Side-chain swaps in a minibinder against a DUF2564 family protein

The target is a DUF2564 family protein from Paenibacillaceae.

Target sequence: MSEQNKTTQAENAIGALQHAVDQAESHPSDNKIEEAEQAFRHAEIAVRQAKSSDSNEADELDHELHKQSAQLNDSNQ

Starting binder sequence: SPKRSIRKRILKLLIRLFRLILSVPGDEEAIRRFDPFAEAARRLLDDVDGATDVAALERRLAPLERMVDRFEAFVRRARAALQ

Co-folded model of the target and the binder:
């Protein structure tokens, strides 16, 4: 229920996705790709849930990224 | 197969994007910055089944991969600035 728990769940879901992709590389098949795509959907949900409960550290990095993102947008493309 | 290969590249790109999103505290900025690229990669993944020209898919994928490279560097710089 804590922010720590949601972050761990997201890391686990990304790990499962990484494992499924590794399996598809080692044993190529349409079934392995389909499994990896399902793991992607689970990881997407878990990452969104982890981000919706972020802490005060988020505010400081968010301000710094906002400051630098103007530079990135100017050089995009 | 070429289509299986490009699906794997797209999924690897999505892994990198999700790790970037998770590594950046701040739900709105992380989502706003990275989510359009995740959505573009998702659409590209959906388009693989119907594609007749895999090179066209690769041309769409390469700019996304370059942008993720830049985002990883951008996040590294931002984190260093907080130290």
């Amino acid at each position: 229920m804590s922010e720590q728990n949601k972050t761990t769940q997201a890391e686990n879901a990304i790990g499962a996705l990484q494992h499924a992709v590794d399996q598809a590389e080692s044993h190529p098949s349409d079934n392995k790709i389909e499994e990896a795509e399902q793991a992607f959907r689970h990881a997407e949900i878990a990452v969104r849930q982890a981000k919706s409960s972020d802490s005060n550290e988020a505010d400081e990095l968010d301000h710094e990224l906002h400051k630098q993102s103007a530079q990135l947008n100017d050089s995009n493309q | 197969s070429p289509k299986r290969s490009i699906r794997k590249r797209i999924l690897k790109l999505l892994i990198r994007l999700f790790r970037l999103i998770l590594s950046v505290p701040g739900d709105e900025e992380a989502i706003r910055r990275f989510d359009p690229f995740a959505e573009a990669a998702r659409r590209l993944l959906d388009d693989v089944d119907g594609a007749t020209d895999v090179a066209a898919l690769e041309r769409r994928l390469a700019p996304l991969e370059r942008m993720v490279d830049r985002f990883e560097a951008f996040v590294r710089r931002a984190r260093a600035a907080l130290q």

All structures and binding effects described here are model predictions, and experiments might show something different.

The first variant carries the swap I31N in the binder's second helix, and its predicted binding is much stronger than that of the starting design. I31 has no consistent partner, whereas the asparagine rests against target K51. Binder D35 also forms a salt bridge with K51, while binder E29 and L45 gain contact with target H66 and F40, respectively. In exchange, the backbone hydrogen bonds from binder I21 and V24 to K51 disappear, and binder P25 leaves target L61. A polar amide plausibly suits the surroundings of a charged lysine better than a hydrocarbon does. This variant becomes the parent sequence, the design on which further swaps are made and judged.

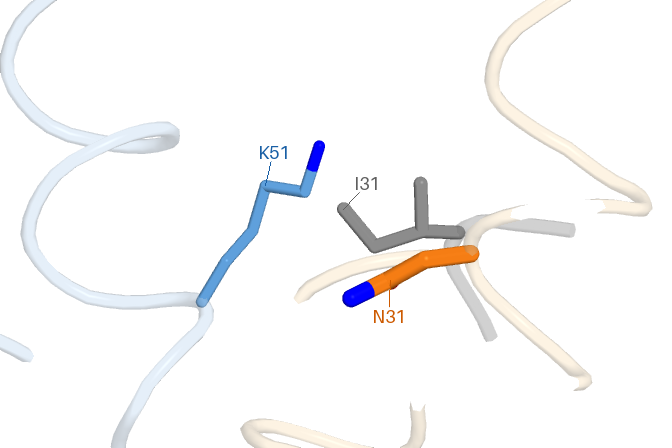
The I31N swap beside target K51, with the old side chain in gray, the new one in orange and the target residue in blue. Each close-up shows one of several predicted models, with close polar atoms joined by dashes; the text counts only contacts that most of the models share.

L45F, also in the second helix, is expected to reduce affinity sharply. The leucine lies against target F40, but the phenylalanine meets target E37 instead. Binder R7 loses its salt bridge to E37, and binder L11 loses contact with target A36. The larger ring probably crowds its neighbors' interactions, and the parent sequence keeps L45.

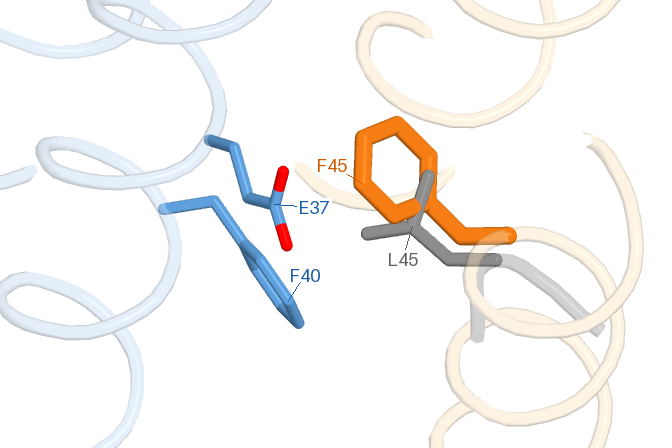
The L45F swap with target E37 and F40.

With I15M, in the first helix, predicted binding is weaker. Isoleucine touches target L17, Q18 and V21, while methionine misses V21, as binder L11 now does too. In the binder's third helix, F71 gains target L72 and F74 loses target S69. The branched isoleucine seems to fill the hydrophobic space around V21 better than a flexible, unbranched chain, and it is retained.

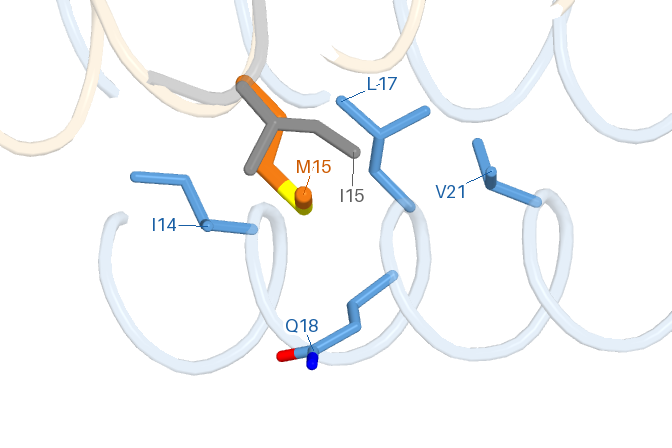
The I15M swap with target I14, L17, Q18 and V21.

Near the start of the first helix, R4Q is expected to reduce affinity. Arginine lies along target P28, S29 and I33 and forms a salt bridge with target D30. Glutamine keeps the I33 contact and offers D30 a neutral hydrogen bond. The loss of charge and reach may explain the cost in this setting, and R4 stays.

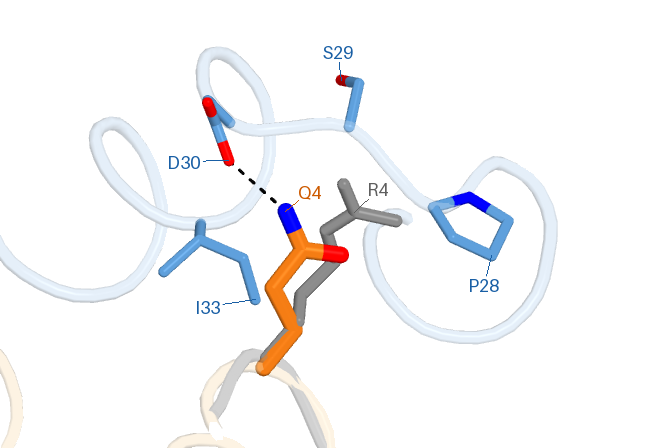
The R4Q swap with target P28, S29, D30 and I33.

R4P, at the same position, makes predicted binding much weaker. Proline only grazes target I33 and gives up the contacts with P28, S29 and D30. Unlike glutamine, it cannot donate a hydrogen bond to the aspartate, which may account for the larger penalty. The variant is set aside.

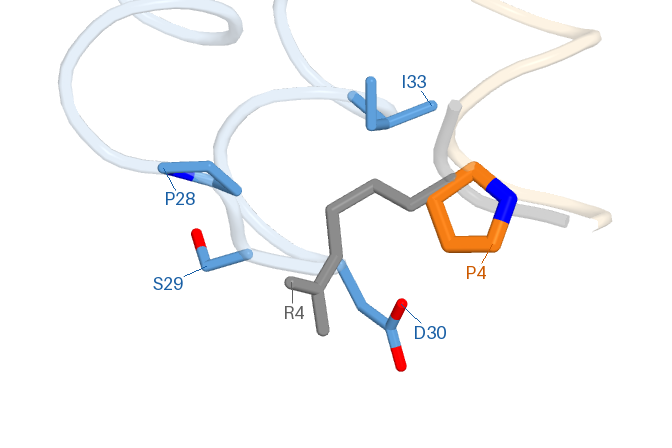
The R4P swap with target P28, S29, D30 and I33.

Farther along the first helix, R19I is expected to reduce affinity greatly. The arginine leans on target I14 and hydrogen bonds to target Q18. Isoleucine hardly reaches I14 and has no polar group for Q18, and binder F74 also loses contact with target L65. The site appears to suit a long chain with a polar tip, and the parent sequence is unchanged.

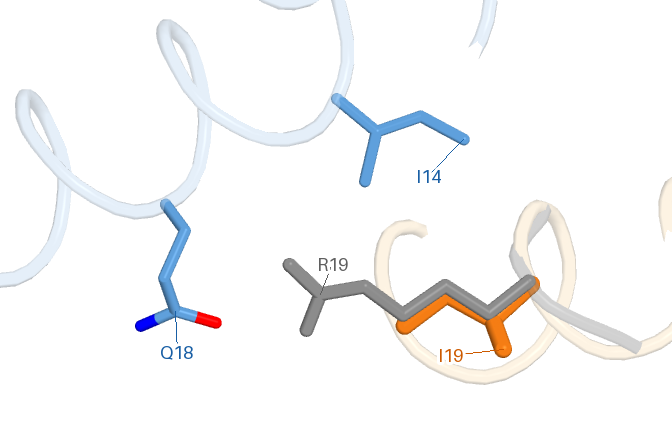
The R19I swap with target I14 and Q18.

Predicted binding is stronger with R7K, in the first helix. Both side chains touch target I33 and form a salt bridge with target E37, but lysine also settles against E37. Its slimmer end may allow a closer fit while preserving the charge pair. K7 joins N31 in the parent sequence.

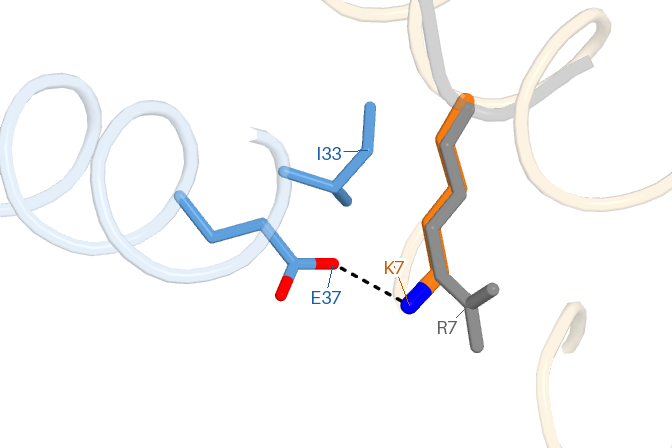
The R7K swap with target I33 and E37.

In the third helix, A73R leaves predicted binding about the same. Neither alanine nor arginine holds a lasting contact with the target. Elsewhere, binder I21 gains target V47, binder G26 forms backbone hydrogen bonds with target K51 and S53, and binder K12 loses its packing against target E25. These shifts bring no clear net benefit, and the swap is not carried forward.

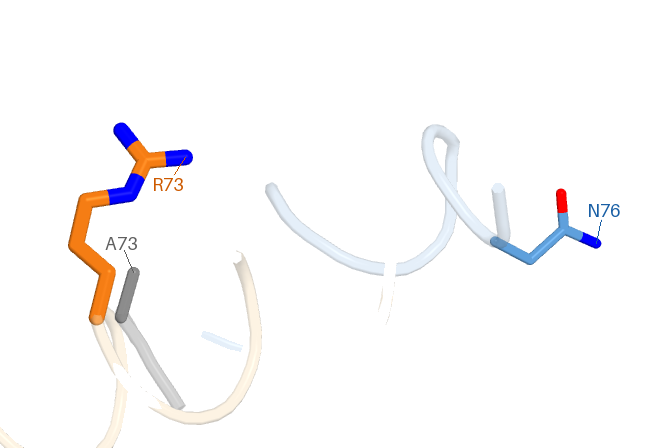
The A73R swap with target N76.

L22I, at the end of the first helix, is expected to have little effect on affinity. Leucine touches target A10, whereas isoleucine also reaches E11, I14 and V47, and binder I21 gains V47 as well. The wider set of contacts does not show up in the outcome, which suggests that either aliphatic side chain serves. L22 remains.

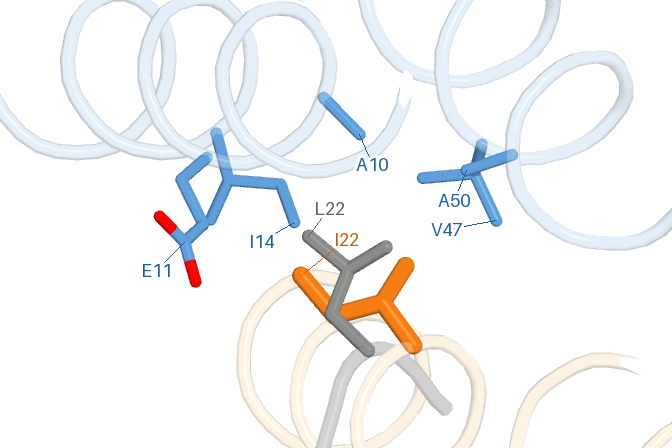
The L22I swap with target A10, E11, I14, V47 and A50.

The swap D27E, in the loop after the first helix, leaves predicted binding essentially unchanged. Neither acid has a steady target partner in this comparison, although binder I21 again picks up target V47. Extending the same charge by one methylene apparently offers little, and the parent sequence keeps D27.

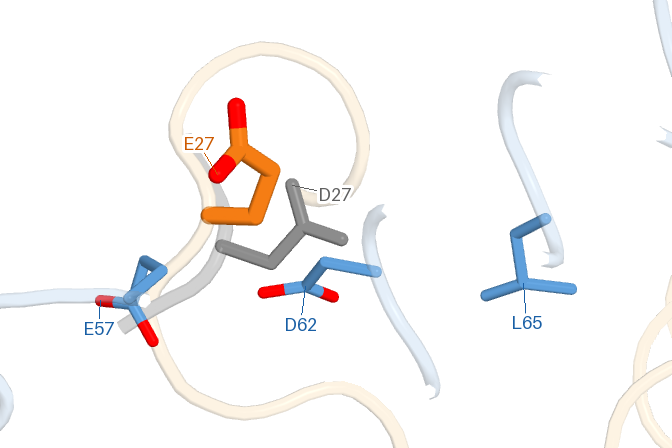
The D27E swap with target E57, D62 and L65.

Near the end of the third helix, A81N gives about the same predicted affinity as the parent sequence. Alanine only brushes target E64, while asparagine forms a hydrogen bond with it. Such a bond may do little more than replace those that both groups would make with water. The swap is not kept.

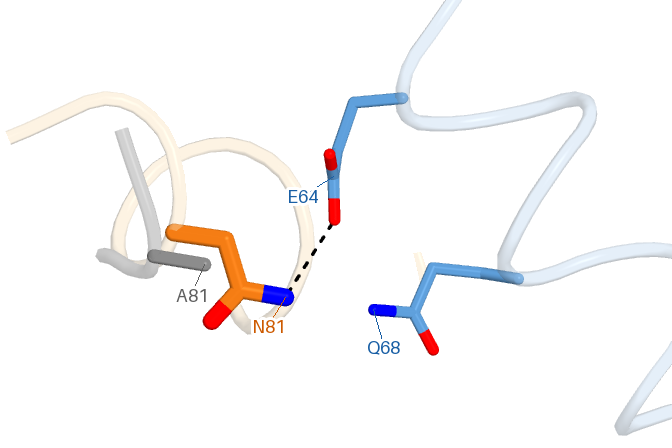
The A81N swap with target E64 and Q68.

K8M, in the first helix, is expected neither to enhance nor to reduce affinity appreciably. Lysine lies against target A24, E25 and I33 without forming a salt bridge. Methionine keeps those contacts and adds target V21, while binder I21 gains target V47. The positive charge therefore seems dispensable, but removing it is not in itself an advantage, and methionine is not adopted.

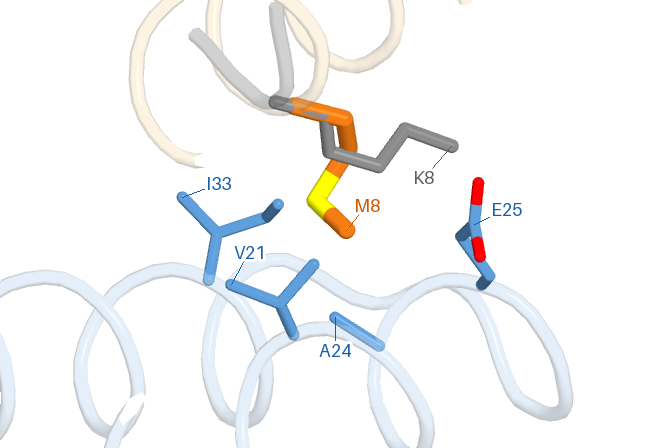
The K8M swap with target V21, A24, E25 and I33.

R4Q returns, now on the parent sequence containing K7, and this time predicted binding is about the same. The salt bridge to target D30 again becomes a hydrogen bond, but glutamine holds on to target S29 as well as I33, and binder R79 gains a salt bridge with target E57. These contacts may offset the loss, so the value of the charge at position 4 appears to depend on context. R4 is retained.

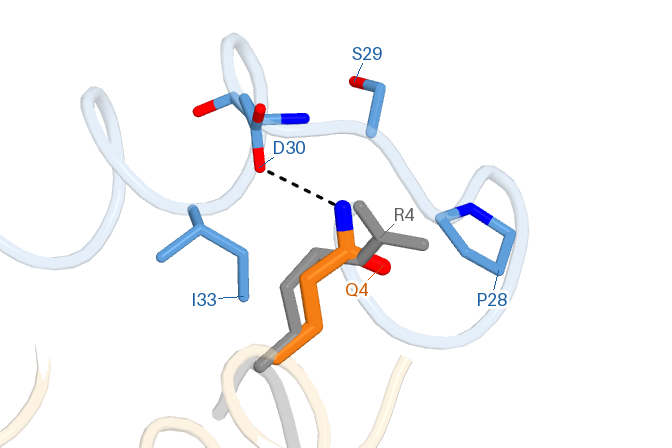
The R4Q swap, shown with target P28, S29, D30 and I33.

Little change in affinity is predicted for F74G, in the third helix. The phenylalanine ring touches target L65, Q68 and L72, and glycine keeps none of these contacts. Glycine also tends to destabilize helices, so neither the contacts nor general chemistry explains the tolerance. The parent sequence keeps F74.

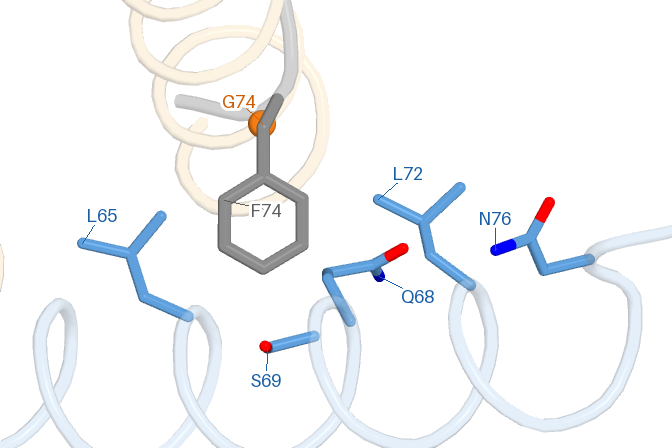
The F74G swap with target L65, Q68, S69, L72 and N76.

With L14F, in the first helix, predicted binding stays roughly level. Both side chains rest on target F40. Binder F18 and I21 gain contact with target L17 and V47, respectively, and binder D27 hydrogen bonds to the backbone of target D62. Leucine probably covers F40 well enough that an aromatic partner adds little, and it stays.

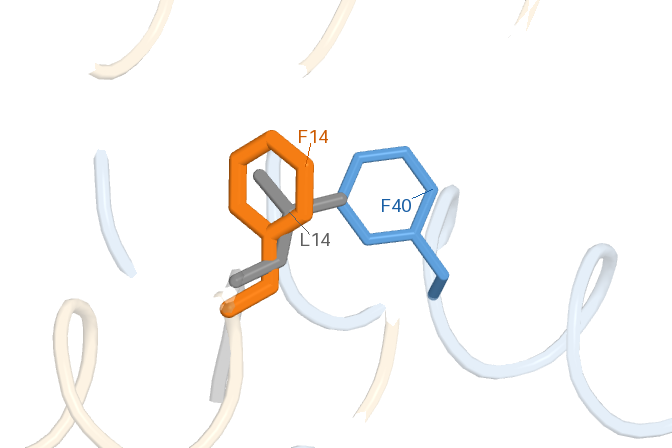
The L14F swap with target F40.

K8I, in the first helix, is expected to enhance affinity. Isoleucine touches the same target residues as lysine, namely A24, E25 and I33. Binder I21 gains target V47, binder G26 forms a backbone hydrogen bond with target K51, and binder K12 stops packing against E25, though their salt bridge persists. Similar shifts accompany A73R without benefit, so they are unlikely to be the whole explanation. Since methionine makes no clear difference here, the compact, branched shape of isoleucine may matter more than hydrophobicity alone. I8 enters the parent sequence.

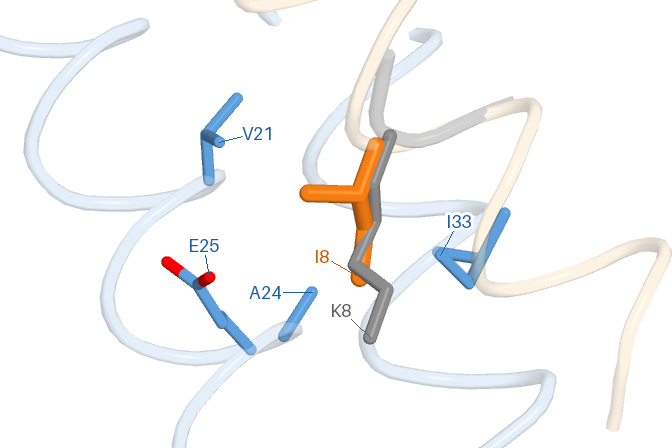
The K8I swap with target V21, A24, E25 and I33.

In the second helix, R42G leaves predicted binding much as it is. Arginine lies against target F40 and forms a salt bridge with target E44, and glycine does neither. Binder F18 gains contact with target L17, but it is unclear whether that compensates. The swap is not carried forward.

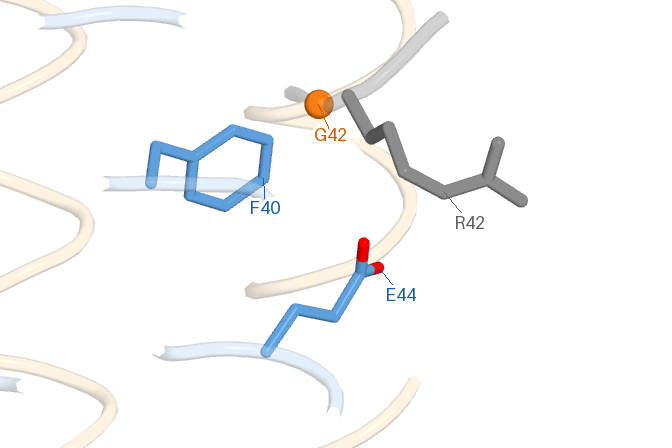
The R42G swap with target F40 and E44.

The best design of the series combines R7K, K8I and I31N, and its predicted binding is much stronger than that of the starting design.

Final binder sequence: SPKRSIKIRILKLLIRLFRLILSVPGDEEANRRFDPFAEAARRLLDDVDGATDVAALERRLAPLERMVDRFEAFVRRARAALQ

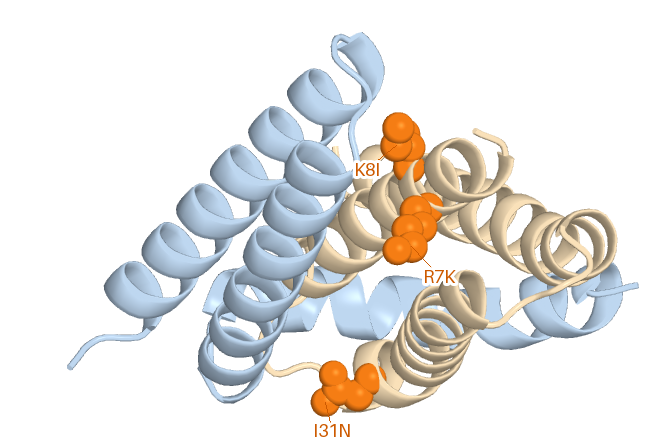
The whole final complex, with the target in pale blue, the binder in pale orange and the side chains that differ from the start as orange spheres.

Against this target, the predictions favor a binder whose first helix presents a closely fitted hydrophobic face. Binder I8, L11, L14, I15, F18, I21 and L22 cover a surface that includes target I14, L17, V21, I33, F40 and V47. Isoleucine is the preferred residue among those tried at positions 8 and 15, while position 14 accepts leucine or phenylalanine and position 22 accepts leucine or isoleucine. The roles of binder L11, F18 and I21 are inferred from contacts alone. From the second helix, binder L45 adds further cover for target F40.

Around that face, the predictions favor polar side chains matched to the target's own. Binder R4, K7 and K12 pair with target D30, E37 and E25, respectively, and binder R19 spans target I14 and Q18. The largest predicted gain comes from asparagine in place of isoleucine at binder position 31. N31 has no steady target contact in the final model, but the salt bridge from binder D35 to target K51 that arrives with it persists, so its benefit may be partly indirect. Binder positions 27, 42, 73, 74 and 81 each tolerate the one swap tried, even where contacts vanish.

The changes to avoid, according to the predictions, are proline at binder position 4, methionine at 15, isoleucine at 19 or 31 and phenylalanine at 45, with glutamine at 4 neutral at best. A side chain's shape and polarity at its own site appear to matter more than how many target residues it touches.